# Reading a Nanobody Interface on a Strand Surface with Charged Edges

The target is a DUF402 domain-containing protein from Bacteria, and the binder is a nanobody. The site poses a mixed chemical problem. Strands offer small and greasy side chains (Ala22, Leu23, Val76, Val85), but charged ones lie among them: Lys24, Asp26, Asp78, Arg83 and Glu88. A binder must bury the first group without leaving the second poorly matched.

Every structure and outcome below is computed, not measured. Each design alters the incumbent, the best design so far, and replaces it only if predicted to bind more tightly. Numbering runs sequentially along each chain, not by an antibody scheme.

Target sequence: MTHPIATAADWKNAPLPARHVALKLDFWLDAVDSACVRRGLIPLEMEDKWFLYCAGNTLYLHRSWTGLCIARVHFVPDGEGLRAVSAEVNRDPEQYAGTDDAADVALIEGMVRGLGASQQYRAARLAREHGWLTITPPE

Starting nanobody sequence: QVQLVESGGGLVQPGRSLRLSCAASGYTISNSLSAWYRQAPGKQRELVASIFGSSITYYADSVKGRFTISRDNGKNTVYLQMNSLKPEDTAVYYCNVNSDQYWGQGTQVTVSS

A model of the two together, with the target as the first chain:
């Protein structure tokens, strides 16, 4: 079972505020991890803090509870994968407390590289909650 | 209607310089991602350089220190300054804007003695 492809319609999402910074990124994703970027991440439970969706070659990072945009991550095609080349990160202190550029770069790369595992975990939970082991769908 | 007009290619000797230009119309390139790609005969198209905003750049290892990508938002134009050219830089160079959505038709660069 596969995590569904996230779109802007799947969760609340506010625009990135005027107060933001552009940061340099430089990491490469193979075809498998690039597909994970395009799939995104839809909140399933209250503990799921993030909603992520990809539009074009930009991955949008939103806090699930508020819908606030924390970052936009820009990719370019590079070989059979994608290269992260820049991000715009929220700097409105009423929305996001982060002020450390290096910490945000690390956070972004960690979240992006962890997408596959996060998607697998949520897919497995969806299967348990929706009765993959039954011959009739729930409800 | 978006159009990209590339110029500045040609035949040059090794060690010389060329400046490629990509003038965009129908699309404002400020606040978007612009890139140069190249394709040599018999090879896959490869990313050469990208720029986001005024100063966030990426360069392939093979061109670092020799090539500079830049942008003039007033002229809505992306540039690639190519210094210390080598025969290995021989390729068709393509301008790309808005990630991979809009492409130029390419300009030939040939480096040979």
């Amino acid at each position: 079972m596969t995590h569904p492809i996230a779109t802007a319609a799947d969760w609340k999402n506010a625009p990135l505020p005027a107060r933001h910074v552009a940061l340099k990124l430089d990491f490469w994703l193979d075809a498998v991890d690039s597909a994970c970027v395009r799939r995104g991440l839809i909140p399933l439970e209250m503990e799921d803090k993030w909603f992520l969706y990809c539009a074009g070659n930009t991955l949008y990072l939103h806090r699930s509870w508020t819908g606030l945009c924390i970052a936009r991550v820009h990719f370019v095609p590079d070989g059979e994968g994608l290269r992260a080349v820049s991000a715009e990160v929220n700097r409105d202190p009423e929305q996001y407390a982060g002020t450390d550029d290096a910490a945000d770069v690390a956070l972004i790369e960690g979240m992006v590289r962890g997408l596959g595992a996060s998607q697998q975990y949520r897919a497995a939970r969806l299967a348990r909650e929706h009765g993959w082991l039954t011959i009739t769908p729930p409800e | 209607q978006v159009q990209l007009v590339e110029s500045g290619g040609g035949l040059v000797q090794p060690g010389r310089s060329l400046r490629l230009s990509c003038a965009a119309s129908g699309y404002t390139i400020s606040n978007s991602l612009s890139a140069w790609y190249r394709q040599a005969p018999g090879k896959q198209r490869e990313l050469v350089a990208s720029i986001f905003g005024s100063s966030i750049t990426y360069y392939a290892d093979s061109v670092k220190g020799r090539f500079t990508i830049s942008r003039d938002n007033g002229k809505n134009t992306v540039y690639l300054q190519m210094n210390s050219l080598k025969p290995e830089d021989t390729a068709v160079y393509y301008c790309n804007v808005n990630s991979d959505q809009y492409w130029g038709q390419g300009t030939q660069v040939t480096v040979s003695s």

In the starting model, the binder's CDR2 does much of the work. Phe52 lies against target residues Ala22, His74, Ser86 and Glu88; Ile56 covers Ala22, Leu23 and Lys24; Thr57 hydrogen-bonds to Lys24 through its own backbone; and Tyr58 contacts Asp26, Arg83 and Val85, with a hydrogen bond to Arg83. From CDR1, Leu33 meets Val76 and Val85. From CDR3, Ser99 and Asp100 hydrogen-bond to Asn57, and Asp100 also touches Pro77. Framework residue Tyr37 hydrogen-bonds to the backbone of Pro77, while Leu47 rests on Val76 and Asp78.

## Position 56 and the Strand from Ala22 to Lys24

The first design carries one mutation, isoleucine 56 to phenylalanine, where the old side chain covers the target's Ala22, Leu23 and Lys24. It is flagged as probably much looser than the incumbent. The model gives no reliable placement, so new contacts cannot be read. A likely reason is size: the ring may be too bulky beside the binder's Phe52.

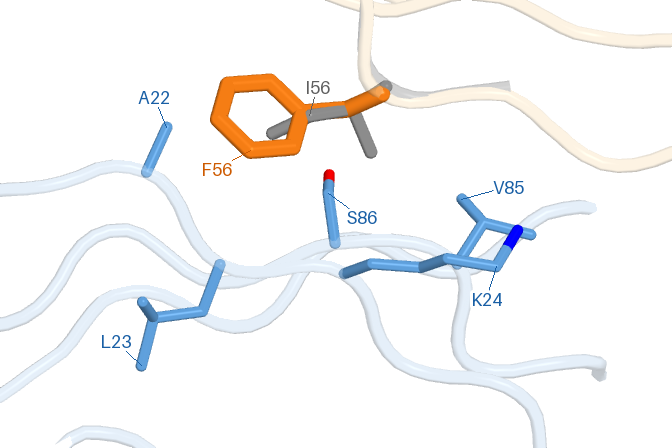
Isoleucine 56 (gray) to phenylalanine (orange), laid onto the earlier pose, with target residues Ala22, Leu23, Lys24, Val85 and Ser86 in blue. Each close-up shows one of several predicted models, with close polar atoms joined by dashes; the text goes by what most predictions agree on, which may be fewer bonds.

The next design pairs leucine 33 to methionine with threonine 57 to isoleucine. Leu33 touches Val76 and Val85 of the target; Thr57 offers its backbone to Lys24. Note that this pair is expected to weaken the complex with the target severely. Neither new residue has a trustworthy position. Isoleucine puts a greasy side chain near a charged lysine, which may contribute, but the two mutations cannot be separated.

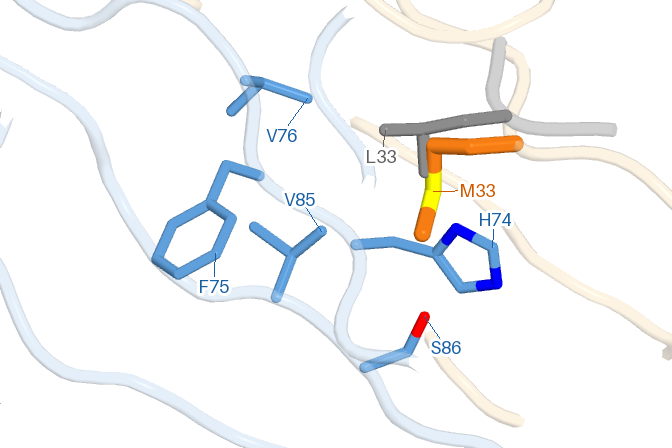
Leucine 33 to methionine, shown with target residues His74, Phe75, Val76, Val85 and Ser86.

Isoleucine 56 to alanine now comes with serine 99 to proline. The isoleucine covers Ala22, Leu23 and Lys24, and the serine both touches and hydrogen-bonds to Asn57 on the target. When this pair is modeled, the predicted complex is strongly destabilized, with no dependable contacts for either replacement. Alanine has less surface to bury and proline lacks serine's hydroxyl, so either loss could plausibly matter.

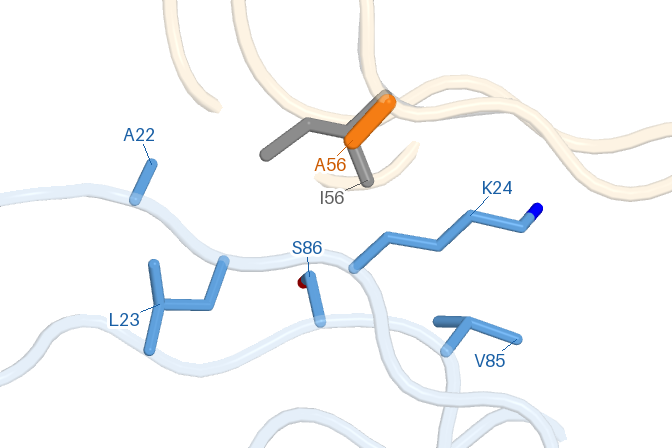
Isoleucine 56 to alanine, laid onto the earlier pose, near target residues Ala22, Leu23, Lys24, Val85 and Ser86.

Consider phenylalanine 52 to threonine together with isoleucine 56 to phenylalanine. The old Phe52 reaches Ala22, His74, Ser86 and Glu88, while Ile56 covers Ala22, Leu23 and Lys24. Relative to the incumbent, the predicted affinity is raised, and this design becomes the incumbent. Thr52 now meets Val85 and Ser86; Phe56 keeps all three of the isoleucine's contacts and adds Ser86. There are costs: Leu33 loses Val85, and Tyr58 loses Asp26 and Val85. Since phenylalanine 56 fails beside Phe52, the smaller threonine probably makes room for it. The gain belongs to the pair; threonine 52 is not tested alone.

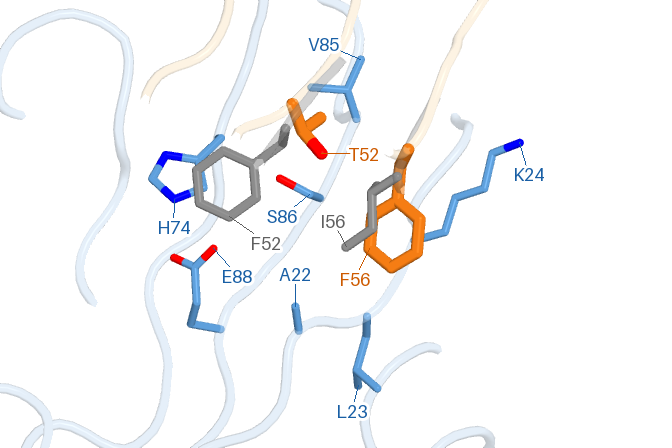
Phenylalanine 52 to threonine and isoleucine 56 to phenylalanine, with target residues Ala22, Leu23, Lys24, His74, Val85, Ser86 and Glu88.

## Tyr58 and the Inner Face of CDR2

Phenylalanine 56 to methionine is now joined by tyrosine 58 to glutamate. Phe56 covers Ala22, Leu23, Lys24 and Ser86; Tyr58 lies against the target's Arg83 and hydrogen-bonds to it. For this variant, the predicted strength of binding shrinks sharply. The model offers no secure view of either new side chain. Both mutations remove an aromatic ring, a plausible loss, though glutamate's charge should in principle suit arginine.

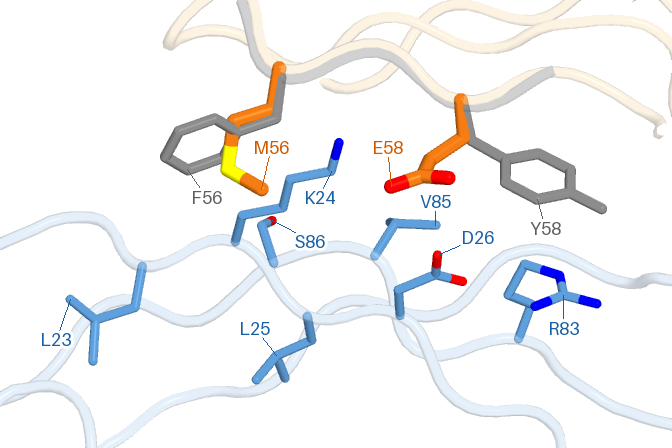
Phenylalanine 56 to methionine and tyrosine 58 to glutamate, laid onto the earlier pose, with target residues Leu23, Lys24, Leu25, Asp26, Arg83, Val85 and Ser86.

Serine 50 to glutamine is a single mutation at a residue that only grazes the target's Val85. It is flagged as probably much looser than the incumbent. No pose is firm enough to show where the glutamine goes. The likely problem is a larger polar side chain in a snug place beside a valine.

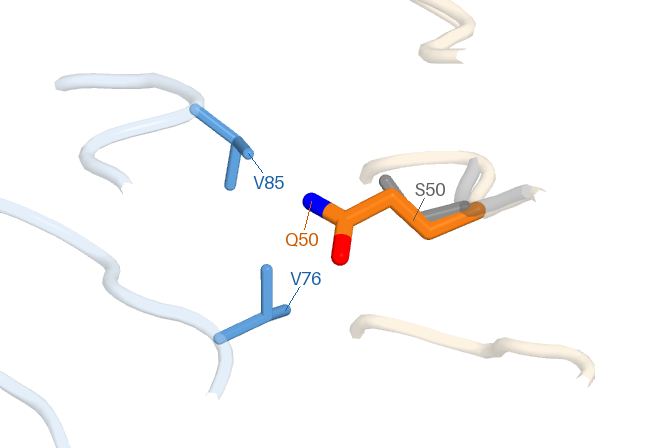
Serine 50 to glutamine, laid onto the earlier pose, with target residues Val76 and Val85.

## The CDR2 Tip beside Ala22 and Glu88

Serine 54 to aspartate accompanies threonine 57 to glutamate. Ser54 has only a slight contact with Ala22, and Thr57 hydrogen-bonds to Lys24 through its backbone. Note that this pair is expected to strengthen the complex with the target; it becomes the incumbent. Asp54 makes fuller contact with Ala22 but sits near Glu88, a like charge. Glu57 keeps the backbone hydrogen bond to Lys24. The contacts do not settle why the pair gains, or which mutation matters more.

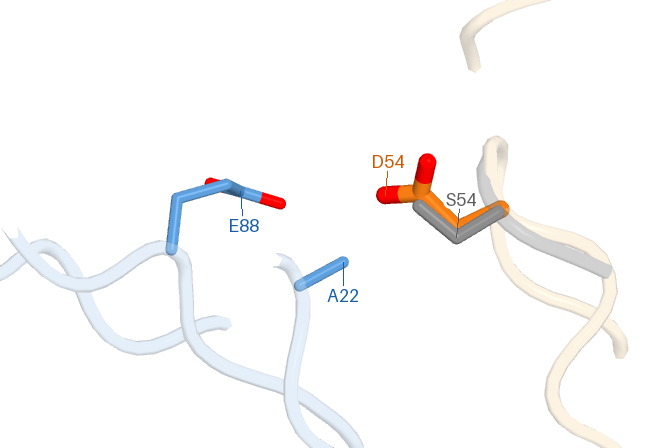
Serine 54 to aspartate, with target residues Ala22 and Glu88.

Phenylalanine 56 to leucine comes next with tyrosine 58 to valine. The phenylalanine covers Ala22, Leu23, Lys24 and Ser86; the tyrosine touches Asp26 and Arg83 and hydrogen-bonds to Arg83. When the pair is modeled, the predicted complex is strongly destabilized, and neither residue's new surroundings can be trusted. Valine cannot replace tyrosine's side-chain hydrogen bond, a probable cost, but leucine may share the blame.

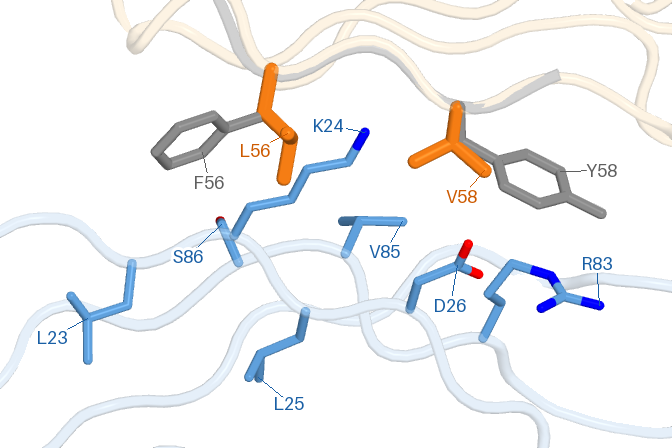
Phenylalanine 56 to leucine and tyrosine 58 to valine, laid onto the earlier pose, with target residues Leu23, Lys24, Leu25, Asp26, Arg83, Val85 and Ser86.

Consider phenylalanine 56 to leucine by itself, with Tyr58 intact. The ring being replaced spans Ala22, Leu23, Lys24 and Ser86. Relative to the incumbent, the predicted affinity is greatly lowered. The leucine has no well-defined pose, but here the penalty belongs to one mutation. Leucine is greasy too, so what is missed is probably the broad aromatic ring.

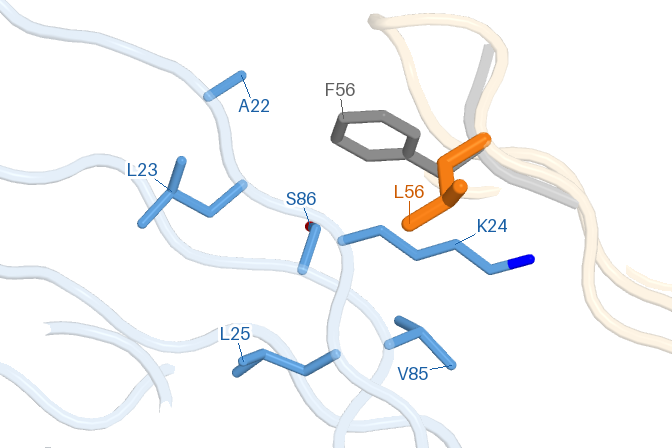
Phenylalanine 56 to leucine, laid onto the earlier pose, with target residues Ala22, Leu23, Lys24, Leu25, Val85 and Ser86.

Serine 50 to isoleucine is paired with aspartate 54 to histidine. Ser50 lightly meets Val76 and Val85, while Asp54 contacts Ala22 near the like-charged Glu88. For this variant, the predicted strength of binding shrinks sharply. Yet the visible contacts look good: Ile50 rests on Val76, and His54 touches Ala22 and Glu88, with a hydrogen bond to Glu88. These contacts do not explain the loss, a reminder that a better local match need not make a better complex.

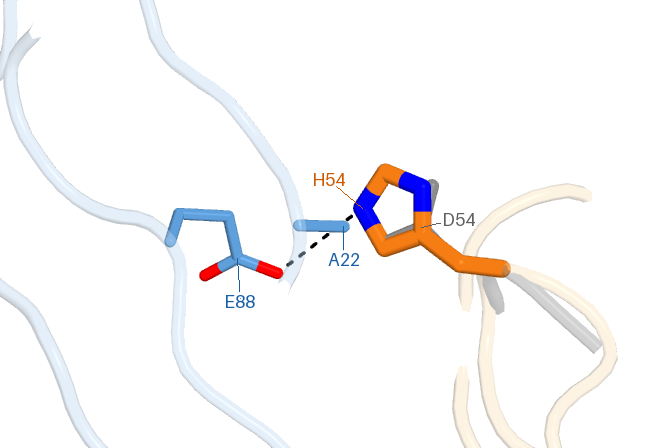
Aspartate 54 to histidine, with target residues Ala22 and Glu88.

## From CDR3 to the CDR1 Contact with Val76

Phenylalanine 56 to arginine is combined with aspartate 100 to tryptophan. Phe56 covers Ala22, Leu23, Lys24 and Ser86; Asp100 hydrogen-bonds to Asn57 and touches Pro77. The design is flagged as probably much looser than the incumbent, and the model cannot place either large newcomer with confidence. Arginine brings positive charge toward Lys24, a likely repulsion, though tryptophan's effect is not isolated.

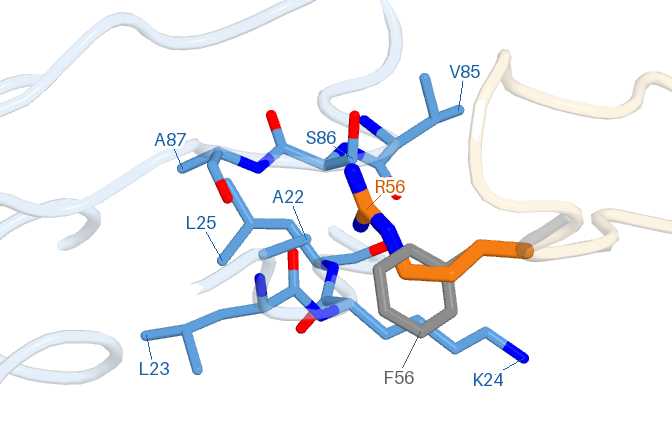
Phenylalanine 56 to arginine, laid onto the earlier pose, with target residues Ala22, Leu23, Lys24, Leu25, Val85, Ser86 and Ala87.

Leucine 33 to glycine and alanine 35 to valine change CDR1 together. Leu33 rests on Val76, which Ala35 only brushes. Note that the pair is expected to weaken the complex with the target severely. No clear arrangement emerges for either residue. Glycine has no side chain to cover Val76, a plausible loss that the added bulk at 35 apparently does not repair.

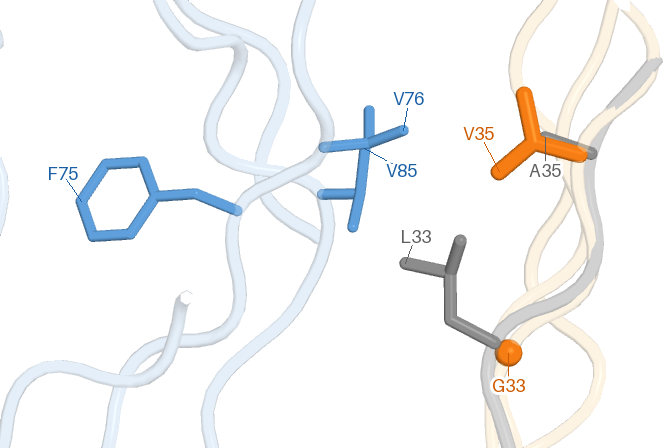
Leucine 33 to glycine and alanine 35 to valine, laid onto the earlier pose, with target residues Phe75, Val76 and Val85.

## The CDR2 Tip and the Valine Pair

Aspartate 54 to leucine joins phenylalanine 56 to valine. Asp54 contacts Ala22 near Glu88, and Phe56 spans Ala22, Leu23, Lys24 and Ser86. When this pair is modeled, the predicted complex is strongly destabilized, leaving no contacts that can be read safely. Valine is smaller than phenylalanine and has no ring, so lost coverage at 56 is a likely factor; leucine's share is unknown.

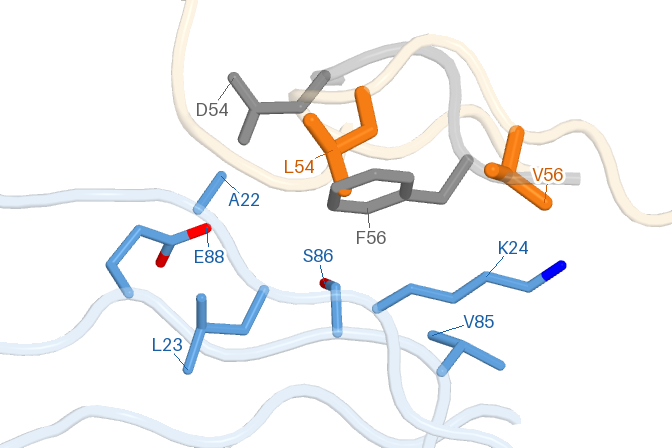
Aspartate 54 to leucine and phenylalanine 56 to valine, with target residues Ala22, Leu23, Lys24, Val85, Ser86 and Glu88.

Consider leucine 33 to isoleucine, a change of shape with almost no change in size or polarity. The leucine touches Val76 alone. Relative to the incumbent, the predicted affinity is raised, and the isoleucine is carried forward. Ile33 meets both Val76 and Val85, although Leu47 gives up its contact with Val76. The second greasy contact probably helps.

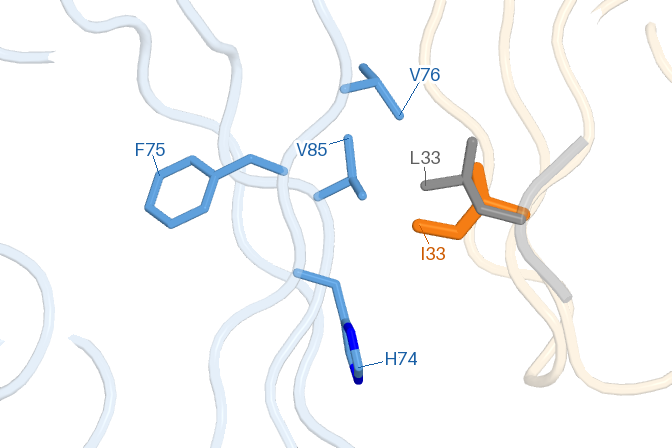
Leucine 33 to isoleucine, with target residues His74, Phe75, Val76 and Val85.

Serine 50 to aspartate arrives with phenylalanine 56 to valine. Ser50 has a faint contact with Val85; Phe56 covers Ala22, Leu23, Lys24 and Ser86. For this variant, the predicted strength of binding shrinks sharply, and the placement of both residues is unresolved. A charge beside greasy valines is probably unwelcome, but the loss of the ring confounds the comparison.

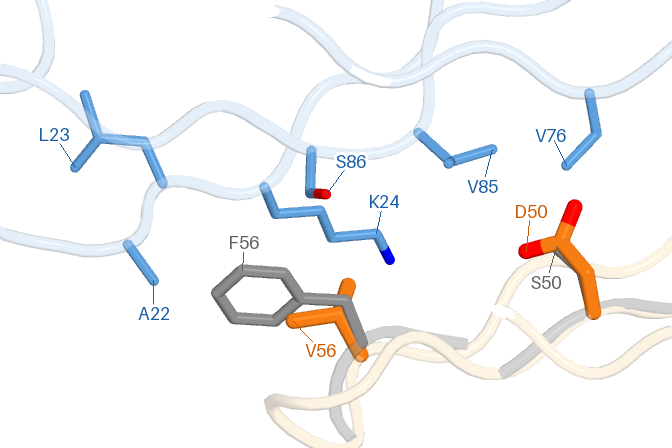
Serine 50 to aspartate and phenylalanine 56 to valine, laid onto the earlier pose, with target residues Ala22, Leu23, Lys24, Val76, Val85 and Ser86.

Threonine 52 to valine is tried with aspartate 54 to glycine. Thr52 touches Val85, and Asp54 contacts Ala22 near Glu88. The design is flagged as probably much looser than the incumbent. The binder adopts a different pose: Val52 now meets the target's Ser118 and Tyr121, while Gly54 has no steady contact. Glycine's missing side chain may weaken the hold on Ala22, but the contacts cannot say which mutation prompts the shift.

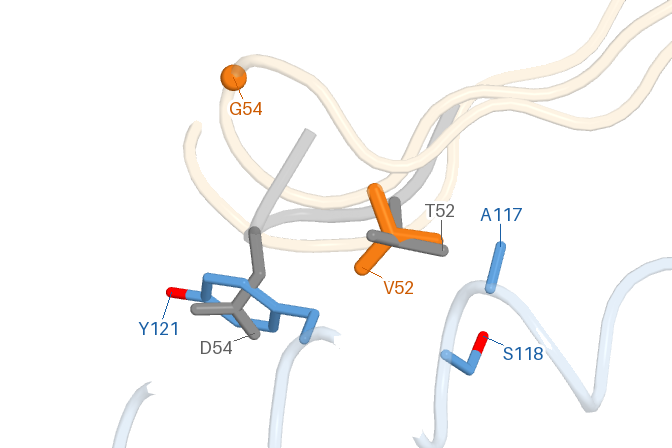
Threonine 52 to valine and aspartate 54 to glycine, with the old binder laid onto the new pose near target residues Ala117, Ser118 and Tyr121.

The overall best is therefore the design with Ile33, Thr52, Asp54, Phe56 and Glu57, predicted to bind far better than the starting nanobody.

Final nanobody sequence: QVQLVESGGGLVQPGRSLRLSCAASGYTISNSISAWYRQAPGKQRELVASITGDSFEYYADSVKGRFTISRDNGKNTVYLQMNSLKPEDTAVYYCNVNSDQYWGQGTQVTVSS

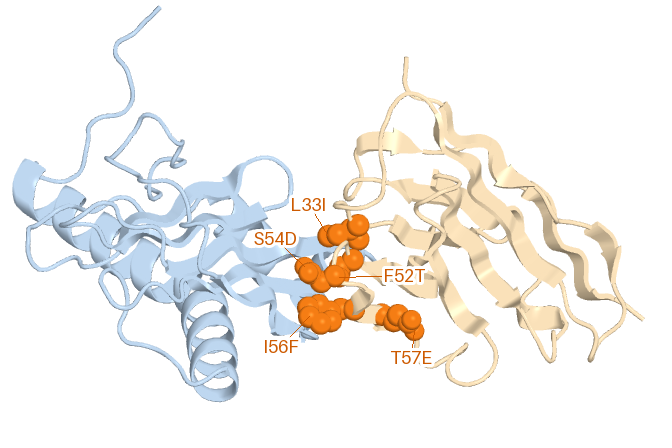
The whole final complex, with the target in pale blue, the binder in pale orange, and the side chains that differ from the start as orange spheres.

## What This Target Wants from a Binder

The predictions favor a broad aromatic side chain at binder position 56, over Ala22, Leu23, Lys24 and Ser86, with a small residue at 52 to accommodate it. Phenylalanine 56 fails beside Phe52 but succeeds with Thr52, and leucine alone then fails. Treat 52 and 56 as a unit.

At 33, they favor a branched greasy residue that reaches Val76 and Val85. Isoleucine improves on leucine by itself; methionine and glycine fail only in company. At 50, keep serine: glutamine fails alone, and isoleucine and aspartate fail within pairs.

Tyr58 is worth keeping for its contact and hydrogen bond with Arg83, although its replacements are never tested apart from changes at 56. Position 57 should preserve the backbone hydrogen bond to Lys24; glutamate is compatible with it. Aspartate at 54 is acceptable despite Glu88, but its separate benefit is unproven.

In CDR3, Ser99 hydrogen-bonds to Asn57 and to the backbone of Phe75 in the final model, while Asp100 rests on Pro77. Proline and tryptophan there appear only in failing pairs, so caution is wiser than a rule. Framework residues Tyr37, Gln44 and Leu47 support the edge at Pro77, Glu80 and Asp78, and remain untested. Above all, avoid trimming the ring at 56, adding bulk at 50, or trusting one attractive new contact as proof of a better complex.